Mutational analysis of a nanobody modelled against the toxin RelE

The target was the addiction module toxin RelE from Bacteroidota.

Target sequence: MVIITKTTIEKYARRHTVAAEPLNTWYATAKAADWGHFPDVRNTFKSADYVGNNRIVFNIKGNDFRLIALVLFSTRTMFILWFGTHAEYDKINKLVGAKNIEYED

Starting nanobody, numbered sequentially along the chain: QVQLVESGGGLVQAGGSLRLSCAASGITFSDSRMAWYRQDPGKQRALVARILTDGETKYDDSVKGRFTISRDNAKNTVHLQMNSLKPEDTAVYYCNAVDYRRREEYWGQGTQVTVSS

Backbone model:
């Protein structure tokens, strides 16, 4: 997949140092993948969840962190929208909805 | 309004060459991934070539060494130079863009390429 951007992943890793290696592993695996539809994502990441509006939620470092991406399957491109703890994800999902996230502010 | 307008398609004999062009408007062209896809009857569109914003290219194995994708950020154009054409290259070719700022994909209307024996 083409991932927009690695700099965003690096920023998240600096903010949450305990997630740095899991984030880098996730990035390398996703970059090497060729996802044509959501079942392909589940074959790569079994806990991945499609939440609507082309958004997929990934678990990072088990259940400790969540990453939200917008995935364009036909063009093999994905955009990193949001990263935070499980508790932060639950809050923003209740307030905004994961399918409505545009990018981290 | 986003527009992708393909040109340069047509009929050519096997072994010949064509140059496809795509003029883009309404996108941030310099911050867009550009590509050419082909579609055969009854099939999904398949990647032929793509070029990233940094100029990195990728080709389908069937066209490597024969086709060259290029971009001109000053003119907002992407090109596909098609050399040593074969009858199996016959398809409708589509210009495609992914605008990184808008986070959206766009498609042209397609141009017919026909390679005769």
């Amino acid at each position: 997949m083409v991932i927009i951007t690695k700099t965003t992943i690096e920023k998240y890793a600096r903010r949450h140092t305990v997630a740095a290696e899991p984030l880098n592993t996730w990035y390398a695996t996703a970059k090497a993948a060729d996802w044509g539809h959501f079942p392909d994502v589940r074959n790569t990441f079994k806990s991945a969840d499609y939440v609507g509006n082309n958004r997929i939620v990934f678990n990072i470092k088990g259940n400790d962190f969540r990453l939200i991406a917008l995935v364009l399957f036909s063009t093999r491109t994905m955009f990193i929208l949001w990263f935070g703890t499980h508790a932060e994800y639950d809050k923003i999902n209740k307030l905004v909805g994961a399918k409505n996230i545009e990018y981290e502010d | 309004q986003v527009q992708l307008v393909e040109s340069g398609g047509g009929l050519v004999q096997a072994g010949g060459s064509l140059r496809l062009s795509c003029a883009a408007s309404g996108i941030t062209f310099s911050d867009s991934r550009m590509a050419w896809y082909r579609q055969d009857p009854g099939k999904q569109r398949a990647l032929v070539a793509r070029i990233l914003t940094d100029g990195e290219t990728k080709y389908d194995d069937s066209v490597k060494g024969r086709f060259t994708i290029s971009r001109d950020n000053a003119k907002n154009t992407v090109h596909l130079q098609m050399n040593s054409l074969k009858p199996e290259d016959t398809a409708v070719y589509y210009c495609n863009a992914v605008d990184y700022r808008r986070r959206e994909e766009y498609w042209g209307q397609g141009t017919q390429v026909t390679v005769s024996s």

All structures and binding outcomes described here are computational predictions, and none was tested experimentally.

Trial 1 introduced p.Arg103Met, p.Glu104Arg and p.Glu105Asp into CDR3, and predicted affinity was higher. The starting nanobody could not be placed reliably on the target, whereas this variant could. Met103 rested against the target's strand residues Phe79 and Leu81, a hydrophobic surface plausibly better suited to methionine than to arginine. Asp105 hydrogen-bonded to Ser74 and contacted Thr75 in a target loop, while Arg104 only grazed the target's Leu72. Their individual contributions were unresolved, and all three were carried forward in the current lead.

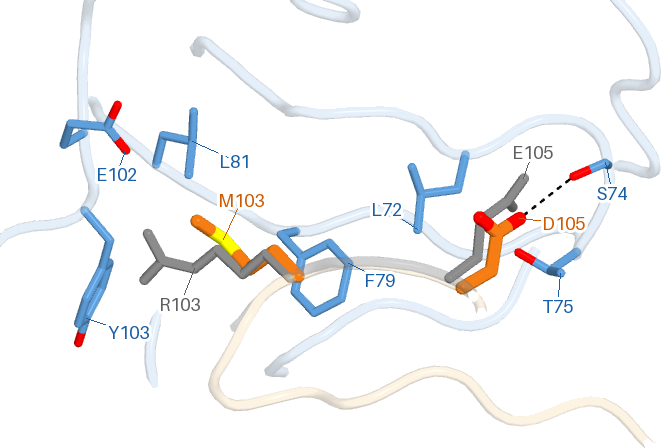
Mutations p.Arg103Met and p.Glu105Asp near the target's Ser74, Thr75, Phe79 and Leu81, with old side chains in gray, new ones in orange and target residues in blue. Dashes in these pictures mark polar contacts in a single prediction; the description keeps to bonds found in a majority of the models.

In trial 2, p.Arg33Asn in CDR1 gave much higher predicted affinity. Arg33 had brushed the target's Thr75 and Thr77, and Asn33 lay just as lightly against Val2 and Ile4. The larger changes occurred elsewhere: the binder's Arg50, Met103 and Asp105 gained contacts with the target's Val2, Tyr103 and Leu72, respectively, although Leu52 drew away from Val2 and Tyr100 from Phe79. Removing the long, charged side chain may have let the nanobody settle more favorably. This variant became the current lead.

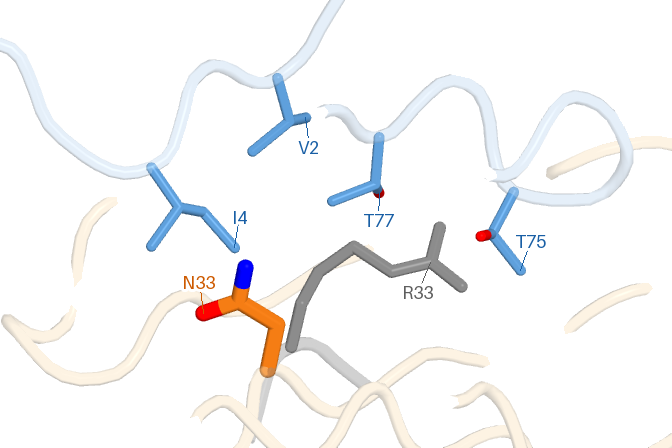
Mutation p.Arg33Asn with the target's Val2, Ile4, Thr75 and Thr77.

Trial 3 combined p.Tyr100Trp and p.Met103Ile in CDR3, and predicted affinity was much lower. Trp100 kept tyrosine's contact with the target's Ile4 and added Thr5. However, Met103 had spanned the target's Leu70, Phe79, Leu81 and Tyr103, whereas the shorter, branched Ile103 reached neither leucine. Poorer coverage of this patch was a plausible cause, although the tryptophan could also have contributed.

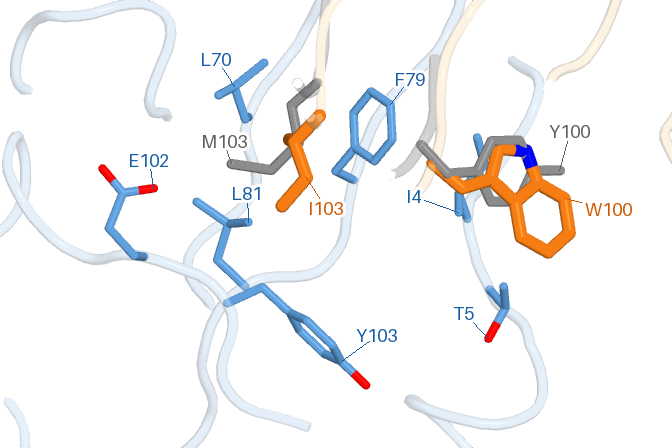
Mutations p.Met103Ile and p.Tyr100Trp with the target's Ile4, Thr5, Leu70, Phe79, Leu81 and Tyr103.

Trial 4 paired p.Met103Pro with p.Asp105Glu and yielded lower predicted affinity. Pro103 retained most of methionine's partners but lost the target's Leu81, and the binder's Val98 separated from Thr77. Glu105 kept aspartate's contacts and added hydrogen bonds to the target's Thr75, including its backbone. The binder's Arg101 also formed a salt bridge with the target's Asp105, while Leu52 and Tyr100 reached the target's Val2 and Thr5. These gains apparently did not offset the lost packing or the constraint that proline imposes on a loop.

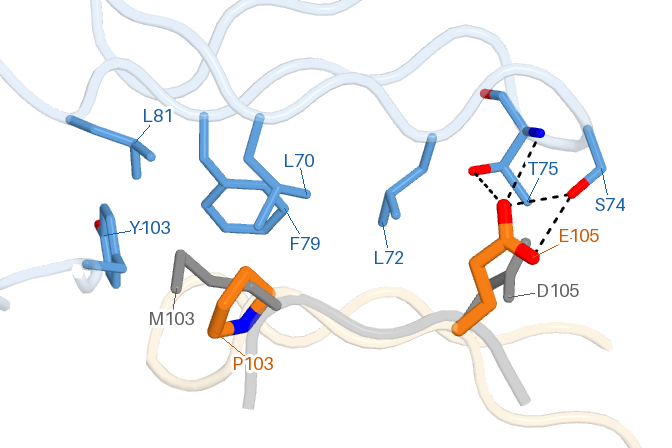
Mutations p.Met103Pro and p.Asp105Glu with the target's Leu70, Ser74, Thr75, Phe79 and Leu81.

With p.Tyr100Asp and p.Met103Pro in trial 5, predicted affinity was much lower. Proline again fell short of the target's Leu81, and the binder's Leu52 again met Val2. Asp100 still touched the target's Ile4, but offered a small, charged group where an aromatic ring had been. That mismatch may explain why the decline exceeded the one in trial 4, although the variants also differed at binder position 105.

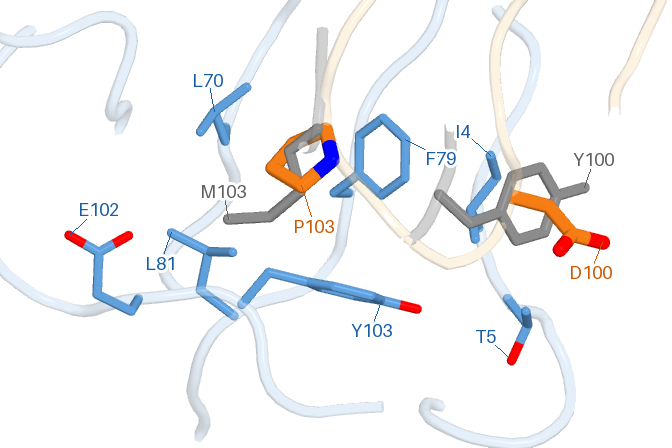
Mutations p.Met103Pro and p.Tyr100Asp with the target's Ile4, Leu70, Phe79, Leu81 and Tyr103.

Trial 6 brought together p.Leu52Ala in CDR2 and p.Tyr100Glu and p.Asp105Trp in CDR3; predicted affinity was much lower. No dependable binding orientation emerged, so the new contacts were unknown. The mutations shortened a side chain that had skimmed the target's Val2, put a charge in place of the ring against Ile4, and replaced the hydrogen-bonding partner of Ser74 with a bulky indole. Any of these could have been responsible.

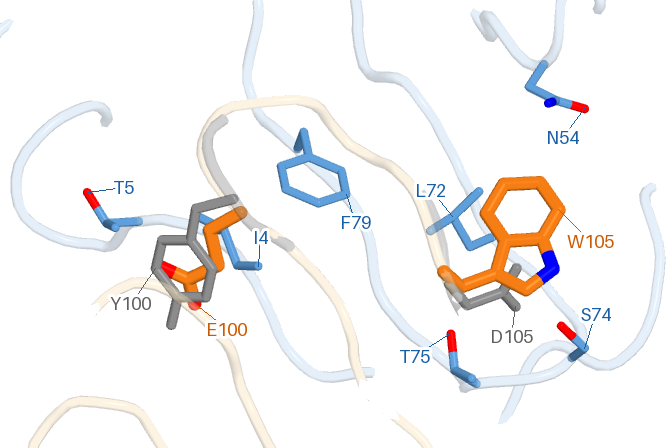
Mutations p.Asp105Trp and p.Tyr100Glu, superimposed on the earlier design's pose, with the target's Ile4, Leu72, Ser74 and Thr75.

In trial 7, p.Arg50Glu, p.Met103Leu and p.Asp105Gly produced much lower predicted affinity. The arrangement of the complex was again uncertain. Glutamate reversed the charge of a CDR2 residue that had lain against the target's Val2, and glycine removed the side chain bonded to Ser74. Leucine preserved hydrophobicity at binder position 103, but its effect could not be judged in this combination.

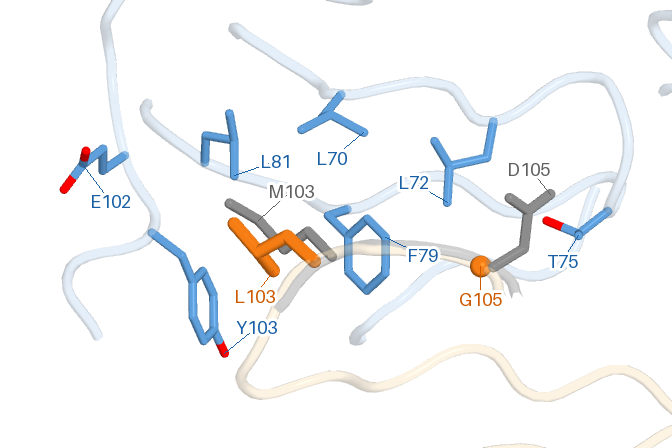
Mutations p.Met103Leu and p.Asp105Gly with the target's Leu70, Leu72, Thr75, Phe79 and Leu81.

Trial 8 tested p.Arg104Val with p.Asp105Met, and the variant had much lower predicted affinity. It could not be positioned with confidence. Arg104 had made only marginal contact with the target's Leu72, whereas Asp105 had engaged Leu72, Ser74 and Thr75. Losing a polar partner for the loop's hydroxyl groups was therefore a reasonable explanation, though valine might also have altered the shape of CDR3.

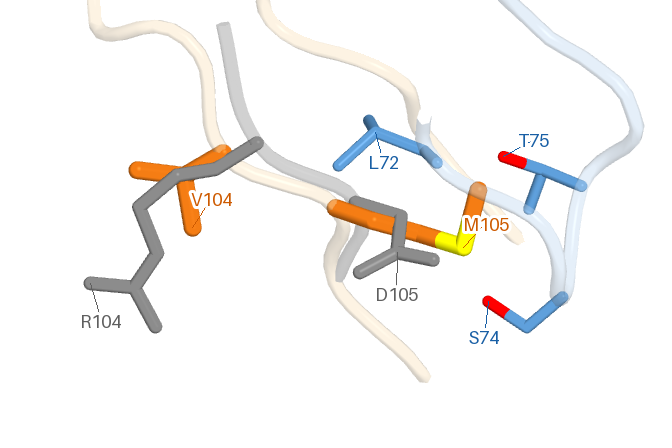
Mutations p.Asp105Met and p.Arg104Val, overlaid on the earlier design's pose, with the target's Leu72, Ser74 and Thr75.

The mutations of trial 9, p.Asn33Asp, p.Asn96Gln and p.Tyr100Leu, left predicted affinity much lower. Modelling gave no trustworthy complex. Both asparagines had been peripheral, Asn33 near the target's Val2 and Ile4, and Asn96 of CDR3 near Thr75. Introducing a charge beside hydrophobic residues and removing the ring that met Ile4 were both possible liabilities, but the earlier contacts did not identify a cause.

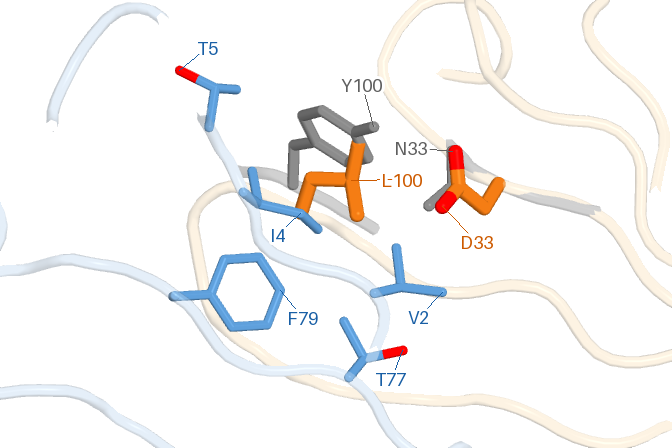
Mutations p.Tyr100Leu and p.Asn33Asp, placed on the earlier design's pose, with the target's Val2, Ile4, Thr77 and Phe79.

Trial 10 made the single mutation p.Arg50Thr, which resulted in lower predicted affinity. Arg50 had leaned against the target's Val2, whereas Thr50 made no consistent contact. The binder's Lys58 also came close to the target's Lys31, a potentially repulsive pairing. Arginine's length probably mattered here, since its aliphatic portion can cover a hydrophobic residue beyond threonine's reach.

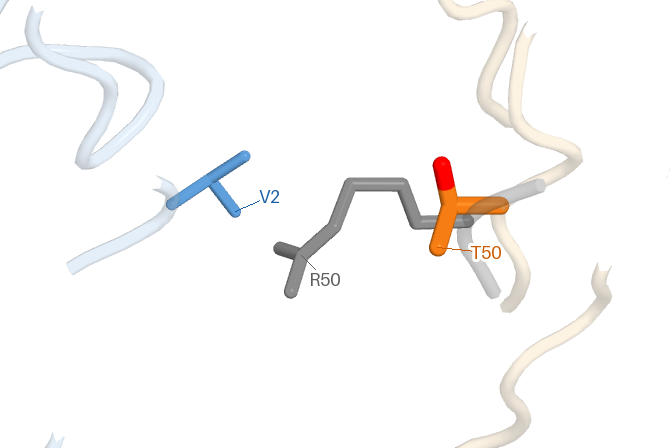
Mutation p.Arg50Thr with the target's Val2.

Trial 11 introduced p.Asn33Phe, p.Met103Phe and p.Asp105Phe, and predicted affinity was much lower. No reliable binding mode remained. Rigid rings replaced a small amide near the target's Val2, the flexible chain spanning its hydrophobic patch, and the carboxylate bonded to its Ser74. Crowding and the loss of hydrogen bonding were plausible causes that could not be separated.

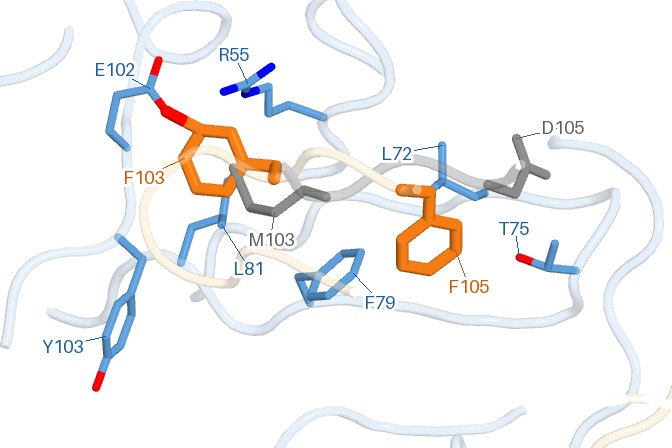
Mutations p.Met103Phe and p.Asp105Phe with the target's Leu72, Thr75, Phe79, Leu81 and Tyr103.

In trial 12, p.Asp105Glu alone left predicted affinity essentially unchanged, and aspartate was retained. Glu105 preserved the contacts with the target's Leu72 and Thr75, while its hydrogen bond moved from Ser74 to Thr75. The loop thus appeared to accept either length of acidic side chain. This also pointed to Pro103 as the likelier source of the decline in trial 4.

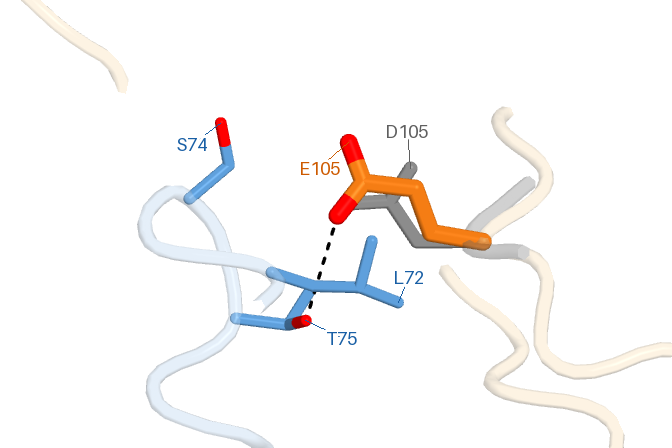
Mutation p.Asp105Glu with the target's Leu72, Ser74 and Thr75.

Trial 13 altered CDR3 with p.Asn96Ile, p.Val98Pro and p.Asp99His, giving much lower predicted affinity. Ile96 met the target's Thr75 more fully than asparagine had, and His99, like aspartate, merely skimmed Phe79. Pro98 kept valine's contacts with the target's Thr75 and Thr77 but lost Phe79. Elsewhere, the binder's Asn33 reached Val2, and Asn33 and Tyr37 bonded to the target loop's backbone. Against this, the binder's Arg50, Asp105 and Trp107 lost their respective interactions with Val2, Ser74 and Thr75. The pattern suggested a shifted interface, possibly because proline reshaped CDR3.

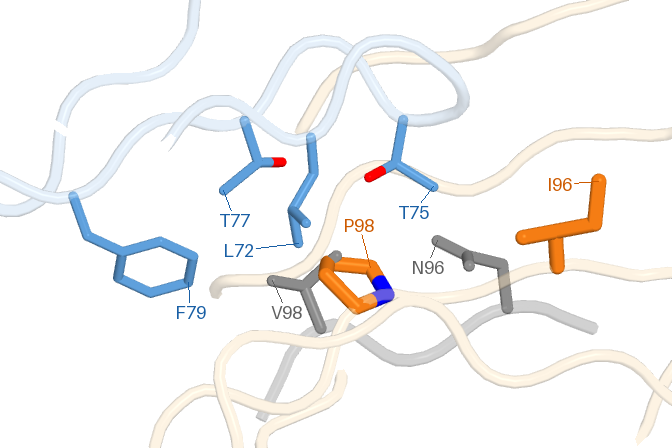
Mutations p.Val98Pro and p.Asn96Ile with the target's Leu72, Thr75, Thr77 and Phe79.

Trial 14 combined p.Asn33His and p.Asp105Asn, and predicted affinity was higher. Where Asn33 had made only glancing contacts, His33 sat against the target's Val2 and Thr77 and hydrogen-bonded to the latter, consistent with a ring that offers both surface and polarity. Asn105 gave up the target's Leu72 but bonded to both Ser74 and Thr75, a suitable role for an amide that can donate and accept hydrogen bonds. The binder's Leu52 and Tyr100 also regained Val2 and Phe79, respectively. Neither mutation was tested alone, and both entered the current lead.

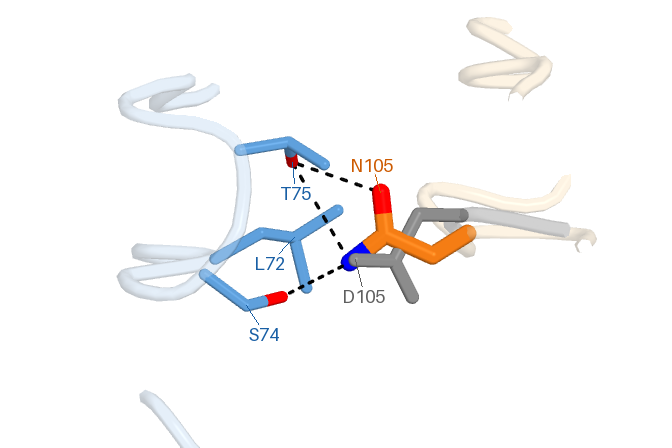
Mutation p.Asp105Asn with the target's Leu72, Ser74 and Thr75.

In trial 15, p.Tyr100Arg, p.Met103Ala and p.Asn105Arg led to much lower predicted affinity. The nanobody no longer adopted a well-defined orientation. Alanine was presumably too small to cover the patch occupied by Met103, while long, charged side chains replaced both the ring against the target's Ile4 and Phe79 and the amide at its Ser74 and Thr75. With all these sites changed together, none could be singled out.

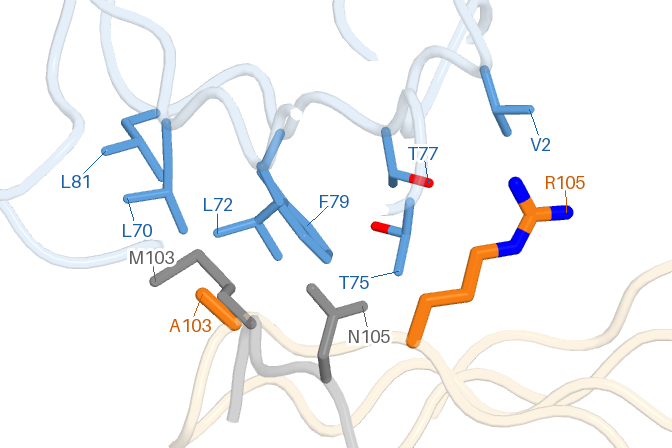
Mutations p.Met103Ala and p.Asn105Arg with the target's Leu70, Leu72, Thr75, Phe79 and Leu81.

Trial 16 examined p.Tyr100Leu alone and returned lower predicted affinity. Leu100 still contacted the target's Ile4 and Phe79, but the hydrogen bond from the backbone of Tyr100 to the target's Tyr103 disappeared. The binder's His33 also lost its interactions with Val2 and Thr77. Hydrophobicity alone therefore seemed insufficient, and the tyrosine may have helped hold both CDR3 and CDR1 in register with the target.

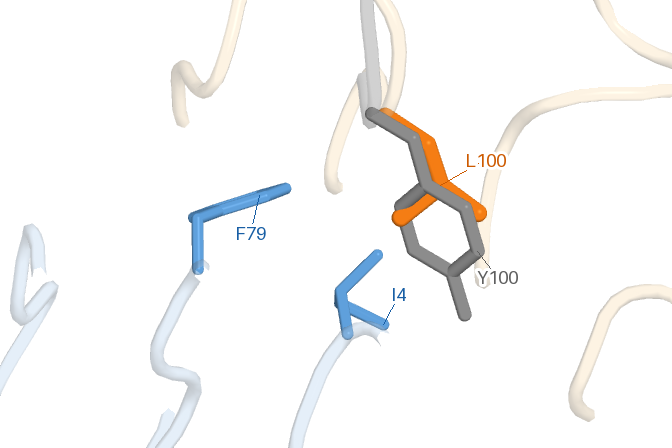
Mutation p.Tyr100Leu with the target's Ile4 and Phe79.

After p.Arg101Lys in trial 17, predicted affinity was about the same, and the current lead kept its arginine. Both side chains only brushed the target's Tyr103. An exchange that conserved the positive charge at the edge of CDR3 probably had little to disturb.

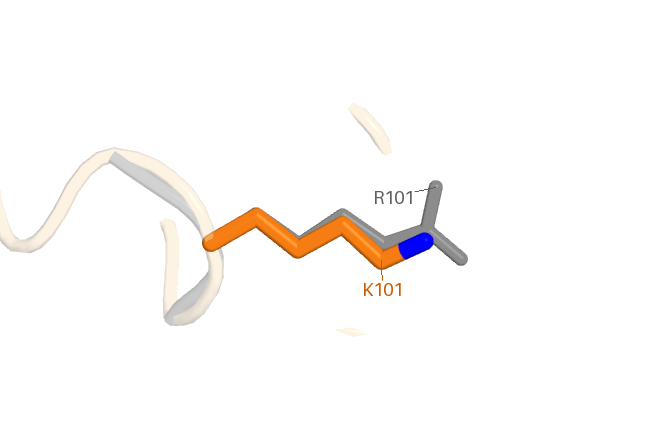
Mutation p.Arg101Lys, with no target residue close enough to be drawn.

Trial 18 joined p.His33Leu to p.Tyr100Leu, for which predicted affinity was much lower. Leu33 could not form histidine's hydrogen bond and lay only loosely against the target's Val2 and Thr77. Leu100 again kept Ile4 and Phe79 without the backbone bond. The binder's Leu52, Val98 and Met103 also lost the target's Val2, Thr77 and Tyr103, respectively. Because the decline exceeded that with p.Tyr100Leu alone, histidine appeared to suit position 33 better than an aliphatic residue of similar size.

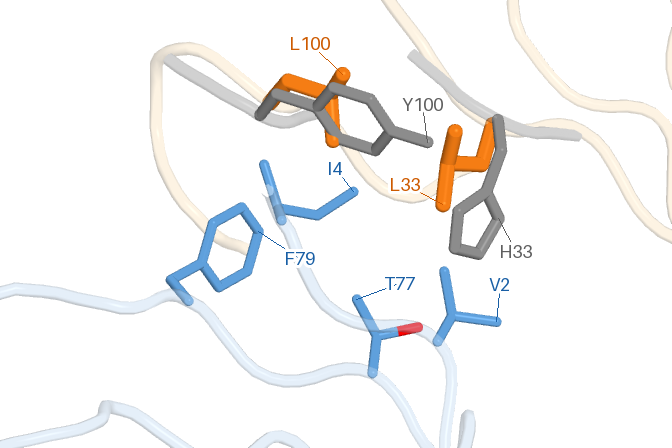
Mutations p.Tyr100Leu and p.His33Leu with the target's Val2, Ile4, Thr77 and Phe79.

Trial 19 paired p.His33Asn with p.Arg101Val, and predicted affinity was much lower. Asn33 returned to light contact with the target's Val2 and Ile4, without the bond to Thr77, and Val101 had no stable partner where arginine had grazed the target's Tyr103. The binder's Leu52 left Val2, while Tyr100 and Met103 both lost their interactions with the target's Tyr103. Losing histidine probably contributed, but valine may also have disturbed CDR3.

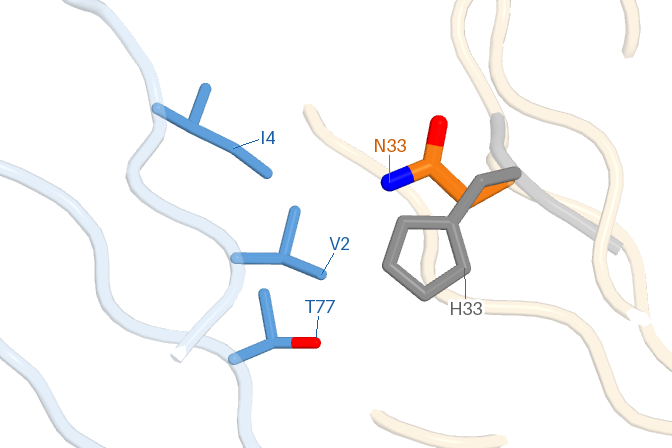
Mutation p.His33Asn with the target's Val2, Ile4 and Thr77.

The best design overall was that of trial 14, which differed from the start by p.Arg33His, p.Arg103Met, p.Glu104Arg and p.Glu105Asn. Its interface was modelled with confidence, and its predicted affinity was much higher than that of the starting nanobody.

Final sequence: QVQLVESGGGLVQAGGSLRLSCAASGITFSDSHMAWYRQDPGKQRALVARILTDGETKYDDSVKGRFTISRDNAKNTVHLQMNSLKPEDTAVYYCNAVDYRRMRNYWGQGTQVTVSS

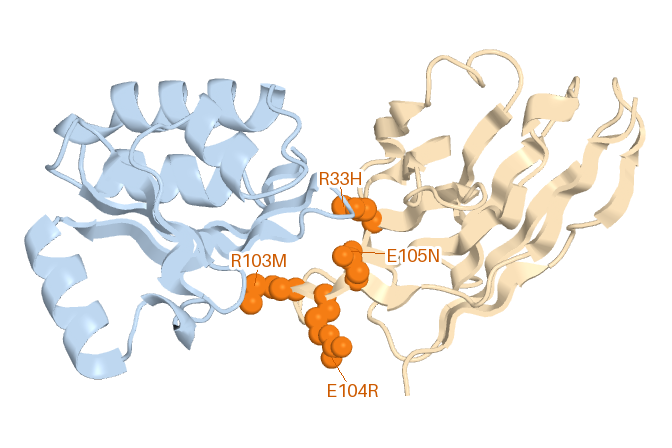
The whole final complex, with the target in pale blue, the binder in pale orange and side chains that differ from the start as orange spheres.

Overall, the predictions favored a binder that covered the target's hydrophobic strands and offered polar partners to the adjoining loop. Binder position 103 was best served by long, flexible methionine, which spanned the target's Leu70, Phe79, Leu81 and Tyr103. Position 100 favored tyrosine against Ile4 and Phe79, while Val98 bridged the target's Thr75, Thr77 and Phe79. At position 33, histidine combined packing with a hydrogen bond to Thr77, and the long Arg50 joined it and Leu52 around the target's Val2. Position 105 suited a hydrogen-bonding amide or carboxylate facing Ser74 and Thr75, with the binder's framework residues Tyr37 and Trp107 also resting on Thr75. Peripheral position 101 accepted either arginine or lysine.

Among single mutations, the predictions disfavored arginine at binder position 33, shortening Arg50 to threonine and replacing Tyr100 with leucine. On the less direct evidence of combined mutations, they also argued against leucine at 33, charge at 100, proline at 98 or 103, side chains at 103 that fell short of the target's Leu81, and bulky or nonpolar residues at 105.